User: The target is a Bacteroidota peroxiredoxin: MAKLTIGLSSGSIDKLTGAGVMMTGAAADDYEIEVYVLLTAARAFIKGNETLTDSVVEYPAHREYMIDKLNELNTPSWYEFFEQAKEFTDVKIYICSLAGKLWGGEKKEDFVDIVDGLCGIGQYLDAANEADLHINI

The starting nanobody is: EVQLLESGGGEVQPGGSLRLSCAASGFTFGTKSMSWYRQAPGKQREWVSVISVDGITKYAESVKGRFTISRDNAKNTLYLQMSSLRAEDTAVYYCAKSQWEGGERRVYWGQGTLVTVKP

Computed backbone of the complex, before any changes:
């Protein structure tokens, strides 16, 4: 089974939604997936924050337009896309410890339910080196 | 409250076909992936198929090429088209929805519908 490793560097909804779409496609093609949540991305994974819509990276003046359009199109949230990928294949989601602490998360229980554990950066680098495909978003 | 109601089970000859349906309510069906499972007598419940919100599908190896999962989001209904049925397909078939709670997957089940493939 091929391995995909994703480094998430952004917690904005445009980036996370894109990651979710990629994960769903990879899961359907029988990739095992490991997701590493880095620094600023960890904010979105703090329990309760998965519903925030306060940030987009591209065209920030169009944030409300993008949210309204995604709702009009009945697009799943980024969190729902991540949940879906976990149903299709083996997906592990890790929060890098410094990243979690930046946003007040210190234990697995402080994060959204789909998080599998905490890690150090060395684990991410090792996983990226061993992956058949590595993407940083 | 999540409710899943399966129908369409019955008796069929080997090589025959059946279409199962699952009426869903109590959640936003159109934004959730949906699954079929089955449980043969004396066996553990096993995964059969999953369909994403966008229609991407995946199947257990034992049913690939014979079963087709589909959904109608307007009717909140999940389907399983079964063809080329074999005796080993005899089972109670369950519609299922998963949700992650406290770091663990929780599965919501329907009551099941019995499919019997005669020897």

Where do they meet?

Reply: On a largely helical surface, where the target's acidic Asp30, Glu80, Glu83, Glu87 and Asp113 accompany nonpolar Pro76, Phe88 and Ile114. Numbering runs sequentially along each chain, without an antibody scheme. All structures and effects on binding are computed, not measured.

User: The binder's Ser33 in CDR1 touches target Gln84 and hydrogen-bonds to Glu87, while its Gln99 in CDR3 has no steady contact. With serine 33 to alanine and glutamine 99 to threonine, is binding tightened or loosened?

Reply: Tightened, by the look of the prediction, so this becomes the working design. Ala33 rests against target Gln84 and Glu87, and Glu87 gains a hydrogen bond from binder Ser98 and a salt bridge from binder Arg105. Removing the hydroxyl may free Glu87 for these partners, but neither substitution can be credited alone.

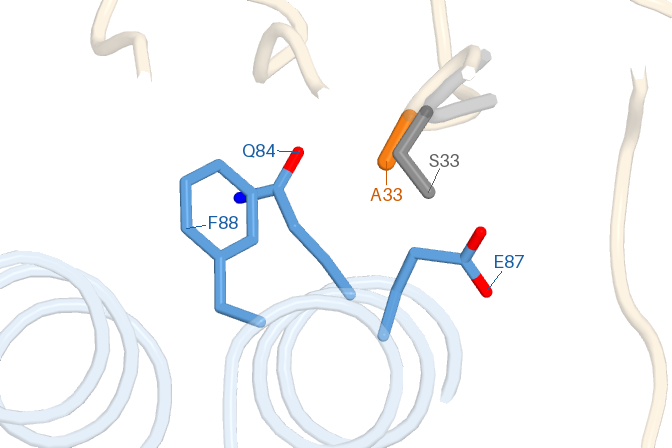
Serine 33 to alanine, with the old side chain gray, the new one orange, and target Gln84, Glu87 and Phe88 blue. Only one of the repeated predictions is pictured each time, with dashes for its possible hydrogen bonds; some don't hold up in repeat predictions, and the text doesn't count them.

User: Lys58 in CDR2 forms a salt bridge with target Asp30, lies against Phe88 and hydrogen-bonds to its backbone. Is the lysine 58 to methionine mutant a stronger binder?

Reply: No, it's predicted to be weaker. Methionine keeps only the packing against target Phe88, which suggests that lysine's charged tip matters.

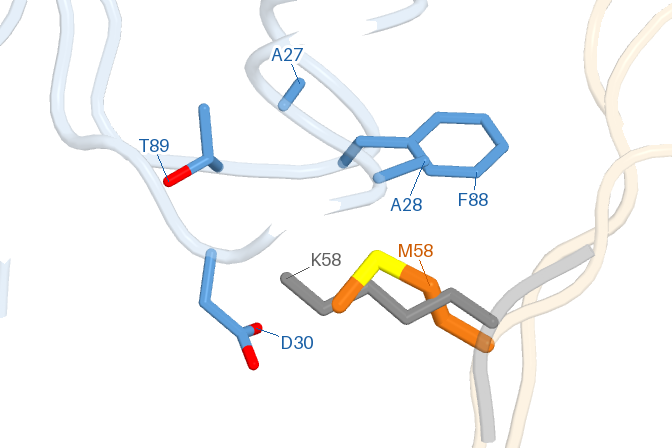
Lysine 58 to methionine, with target Asp30 and Phe88.

User: Ile56 in CDR2 grazes target Thr24, Ala28 and Phe88, and Ser98 in CDR3 hydrogen-bonds to target Glu87. So if I introduce isoleucine 56 to threonine and serine 98 to glycine, does binding go down?

Reply: Yes, predicted binding drops sharply, and the nanobody cannot be placed reliably. Glycine lacks serine's hydroxyl and may loosen the loop, though either substitution could be responsible.

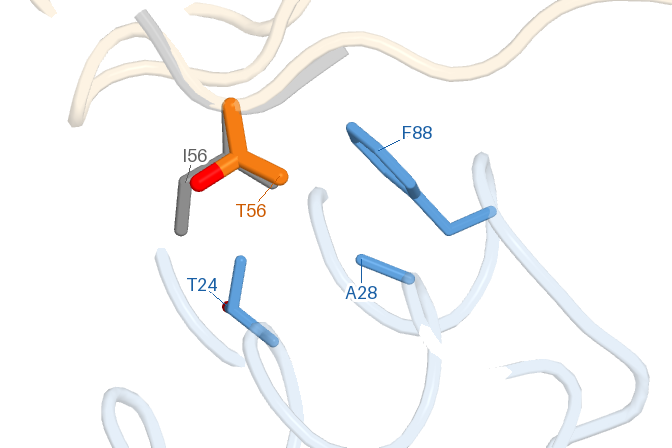
Isoleucine 56 to threonine, overlaid on the earlier design's pose, with target Thr24, Ala28 and Phe88.

User: Thr31 in CDR1 touches target Pro76 and Glu80, hydrogen-bonding to the latter. Label threonine 31 to leucine as gain, loss or neutral.

Reply: Neutral, as modelled, so threonine stays. Leucine still touches target Glu80, but the Pro76 contact and hydrogen bond go, as does binder Lys32's salt bridge to Glu80. These seem dispensable, or leucine compensates for them.

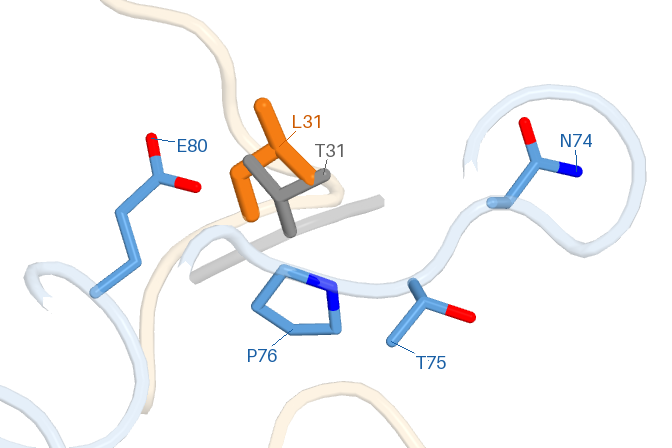
Threonine 31 to leucine, with target Pro76 and Glu80.

User: Lys32 in CDR1 pairs with target Glu80, and Ser52 in CDR2 sits against target Gln84 and Phe88. What do lysine 32 to histidine and serine 52 to phenylalanine do to affinity?

Reply: They greatly reduce predicted affinity, leaving no dependable pose. Histidine is mostly uncharged and phenylalanine may crowd the interface, but their effects cannot be separated.

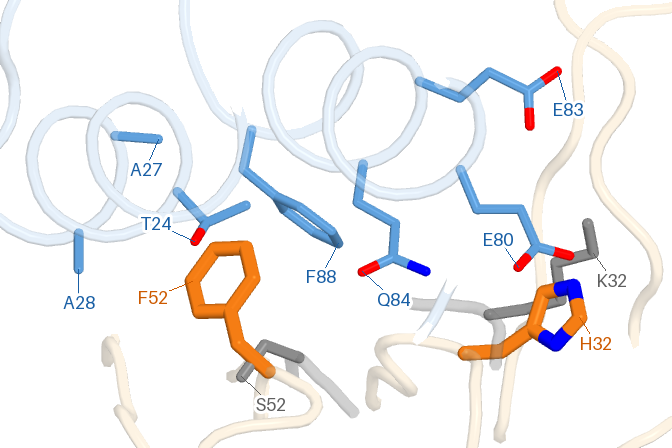
Serine 52 to phenylalanine and lysine 32 to histidine, with target Glu80, Gln84 and Phe88.

User: Val53 in CDR2 touches target Pro76, and its backbone hydrogen-bonds to Gln84. In short, what is the expected effect of valine 53 to glutamine?

Reply: It's expected to enhance binding, and joins the working design. Glutamine keeps those contacts and adds a side-chain hydrogen bond to target Gln84, while binder Lys32 settles against target Glu80. The longer reach probably helps.

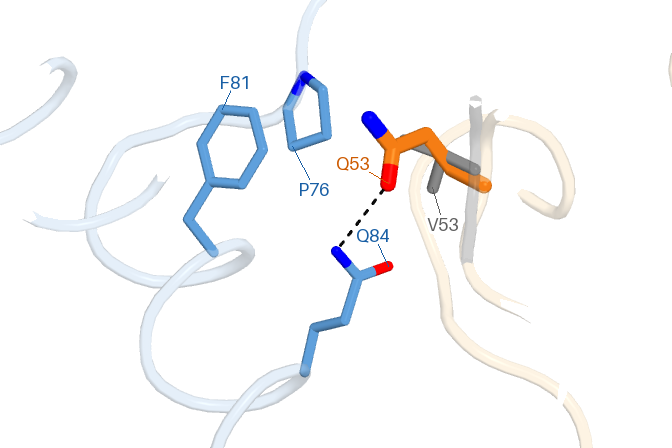
Valine 53 to glutamine, with target Pro76, Phe81 and Gln84.

User: Binder Lys32 now has both packing and a salt bridge with target Glu80. With lysine 32 to tyrosine, is binding tightened or loosened?

Reply: Much loosened, in the prediction, with no convincing placement. The leucine 31 mutant loses that salt bridge without apparent cost, so the lost bridge is an incomplete explanation. The ring may also fit poorly.

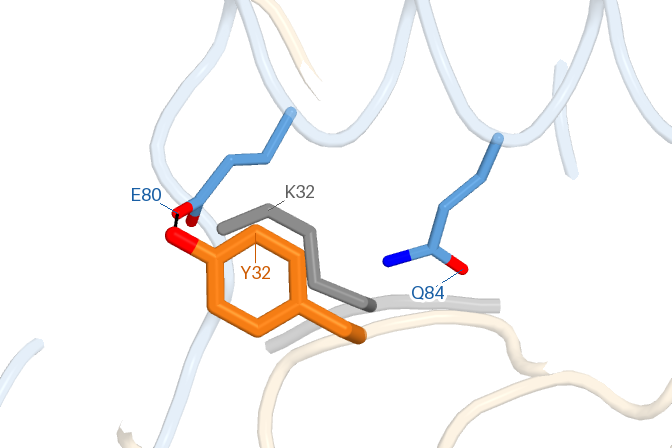
Lysine 32 to tyrosine, with target Glu80 and Gln84.

User: Arg105 in CDR3 forms a salt bridge with target Glu87. Is the arginine 105 to tyrosine mutant a stronger binder?

Reply: No, it's predicted to be far weaker, and its pose is uncertain. Tyrosine cannot supply the positive charge that target Glu87 appears to favor.

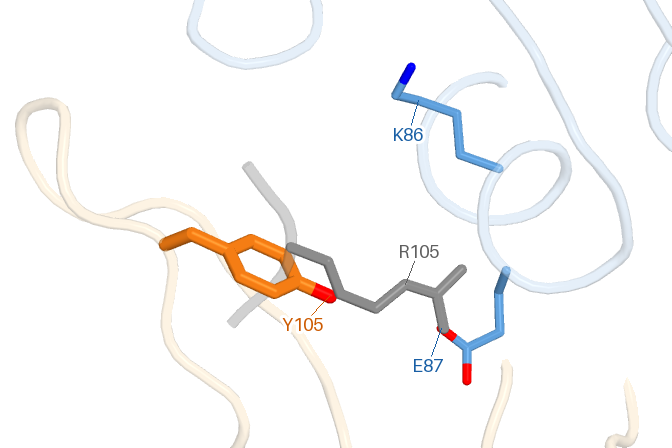
Arginine 105 to tyrosine, overlaid on the earlier design's pose, with target Lys86 and Glu87.

User: Glu101 in CDR3 only brushes target Asp113. If I introduce glutamate 101 to lysine, does binding go down?

Reply: No, computed binding goes up, and the working design takes the lysine. Its contact with target Asp113 is just as faint, so contacts don't explain the gain. Reversing a negative charge near an acidic surface may help at a distance.

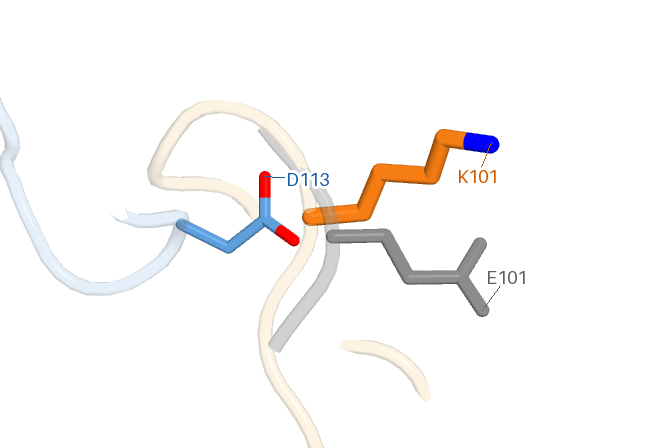
Glutamate 101 to lysine, with target Asp113.

User: Binder Gln53 at this point touches target Pro76 and bonds to Gln84 only through its own backbone. Is glutamine 53 to tryptophan a gain, a loss or neutral?

Reply: A predicted gain, and it's carried forward. Tryptophan keeps the backbone bond and spreads across target Asn74, Thr75, Pro76 and Phe81. The broad ring likely covers surface that valine and glutamine leave exposed.

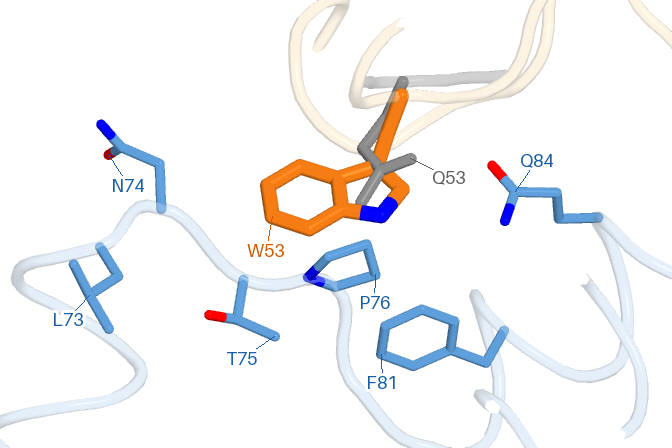
Glutamine 53 to tryptophan, with target Asn74, Thr75, Pro76 and Phe81.

User: Binder Ala33 lies against target Gln84 and Glu87, and the backbone of Gly102 in CDR3 hydrogen-bonds to target Lys108 and Asp113. What do alanine 33 to tyrosine and glycine 102 to tyrosine do to affinity?

Reply: They reduce modelled affinity severely, and no trustworthy complex emerges. Either position may lack room for a ring, and the loop may need glycine's flexibility.

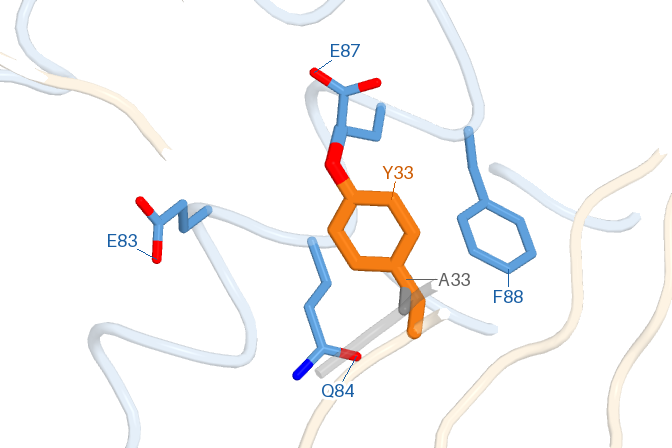
Alanine 33 to tyrosine, with target Gln84 and Glu87.

User: Binder Lys58 still engages target Asp30 and Phe88. Briefly, what is the expected effect of lysine 58 to proline?

Reply: It's expected to diminish binding greatly. Proline touches target Phe88 but loses the salt bridge and hydrogen bond. Methionine loses those too at a smaller cost, so proline may also strain the backbone.

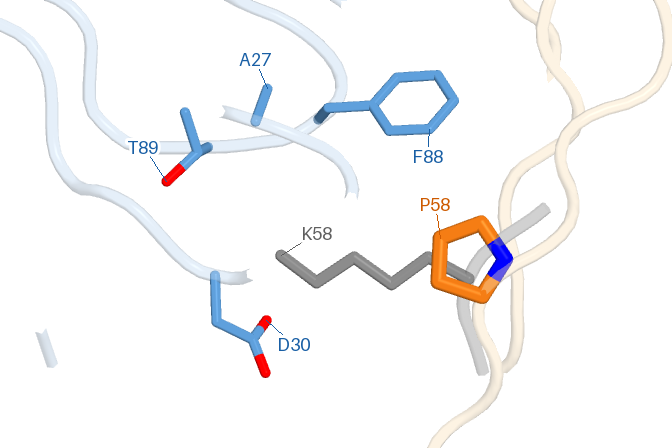
Lysine 58 to proline, with target Asp30 and Phe88.

User: Binder Thr31 touches target Pro76 and hydrogen-bonds to Glu80, while Trp100 in CDR3 nestles against target Glu83, Lys86, Asp113 and Ile114. With threonine 31 to isoleucine and tryptophan 100 to phenylalanine, is binding tightened or loosened?

Reply: Greatly loosened, by the look of the model. Both keep their neighbors, but Ile31 lacks the hydrogen bond. Binder Lys32 stops packing against target Glu80 and gains a salt bridge to Glu83, while binder Ser35 loses a hydrogen bond to target Glu87. Since leucine is tolerated at 31, the smaller ring at 100 is a plausible cause, though it isn't tested alone.

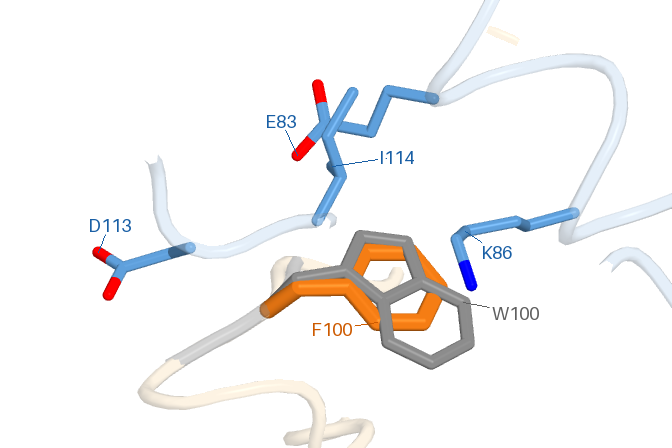
Tryptophan 100 to phenylalanine, with target Glu83, Lys86, Asp113 and Ile114.

User: Binder Ser52 now rests on target Phe88. Is the serine 52 to lysine mutant a stronger binder?

Reply: No, it's computed to be much weaker. Yet lysine keeps that contact and reaches target Thr24 with a hydrogen bond, and binder Thr31 and Trp53 gain contacts with target Gln84. The contacts don't account for the loss; perhaps burying a long, charged side chain here is costly.

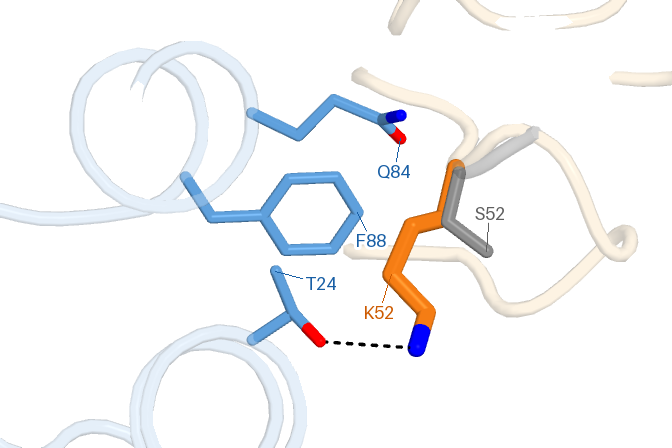
Serine 52 to lysine, with target Thr24, Gln84 and Phe88.

User: If I introduce lysine 58 to phenylalanine, replacing the binder's partner for target Asp30 and Phe88, does binding go down?

Reply: Yes, it drops steeply in the prediction. The ring lies against target Ala27, Ala28 and Phe88 without lysine's polar bonds. Binder Ala33 shifts from target Glu87 to Phe88, and binder Ser98 adds packing and a backbone hydrogen bond to Glu87. Extra packing apparently cannot replace the charged tip.

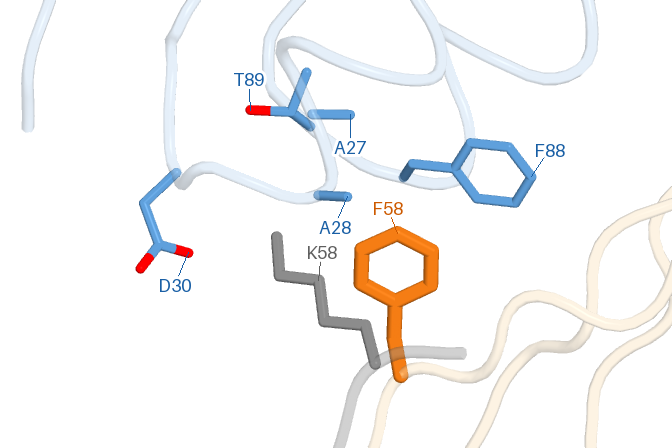
Lysine 58 to phenylalanine, with target Ala27, Ala28, Asp30 and Phe88.

User: Take that same lysine together with binder Trp100, which touches target Glu83, Lys86, Asp113 and Ile114. Label lysine 58 to leucine plus tryptophan 100 to arginine as gain, loss or neutral.

Reply: A large predicted loss, with the binding geometry unresolved. Leucine cannot form a salt bridge and arginine lacks tryptophan's broad ring, so both may contribute.

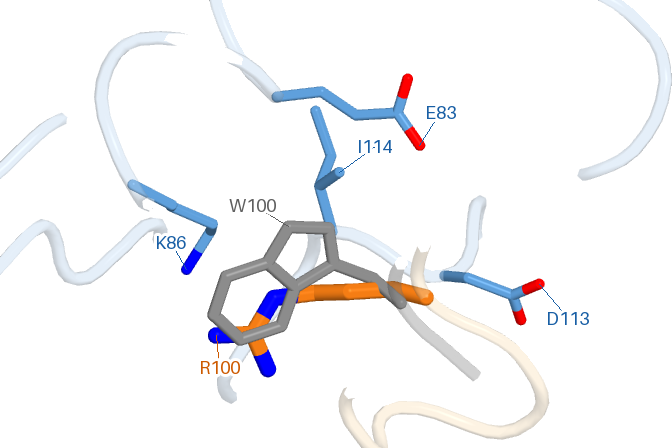
Tryptophan 100 to arginine, with target Glu83, Lys86, Asp113 and Ile114.

User: Val50 in CDR2 contacts target Phe88, and Thr99 in CDR3 skims target Glu83. What do valine 50 to alanine and threonine 99 to alanine do to affinity?

Reply: They reduce predicted affinity. Both contacts persist, and binder Ala33 also reaches target Phe88, so no lost partner explains it. The smaller side chains may pack less snugly or support the loops less well.

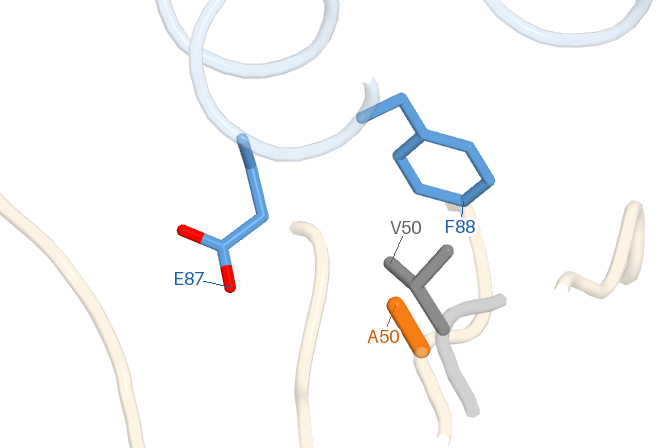
Valine 50 to alanine, with target Glu87 and Phe88.

User: Which design comes out best overall?

Reply: The working design with Ala33, Trp53, Thr99 and Lys101, which has a confidently modelled interface and is predicted to bind far better than the start: EVQLLESGGGEVQPGGSLRLSCAASGFTFGTKAMSWYRQAPGKQREWVSVISWDGITKYAESVKGRFTISRDNAKNTLYLQMSSLRAEDTAVYYCAKSTWKGGERRVYWGQGTLVTVKP

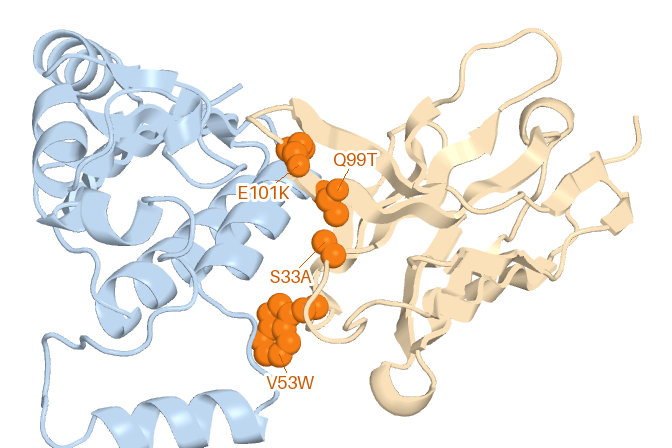
The final complex, with the target pale blue, the binder pale orange, and side chains that differ from the start as orange spheres.

User: What does this target want from a binder?

Reply: The predictions favor positive charge facing its acidic residues: binder Lys58 at target Asp30, Arg105 at target Glu87, Lys32 at target Glu80 and, more loosely, Lys101 near target Asp113. They favor tryptophan at binder position 53, over target Pro76 and Phe81, and probably at 100, beside target Ile114.

Small residues seem to suit the binder elsewhere: serine at 52 and, on evidence from paired substitutions only, alanine at 33, serine at 98 and glycine at 102. Position 31 tolerates leucine.

The predictions argue against uncharged replacements at 32, 58 and 105, bulk at 52, and trimming 50 and 99 together. Added contacts alone are a poor guide, since Lys52 and Phe58 each touch more of the target while predicted binding falls sharply.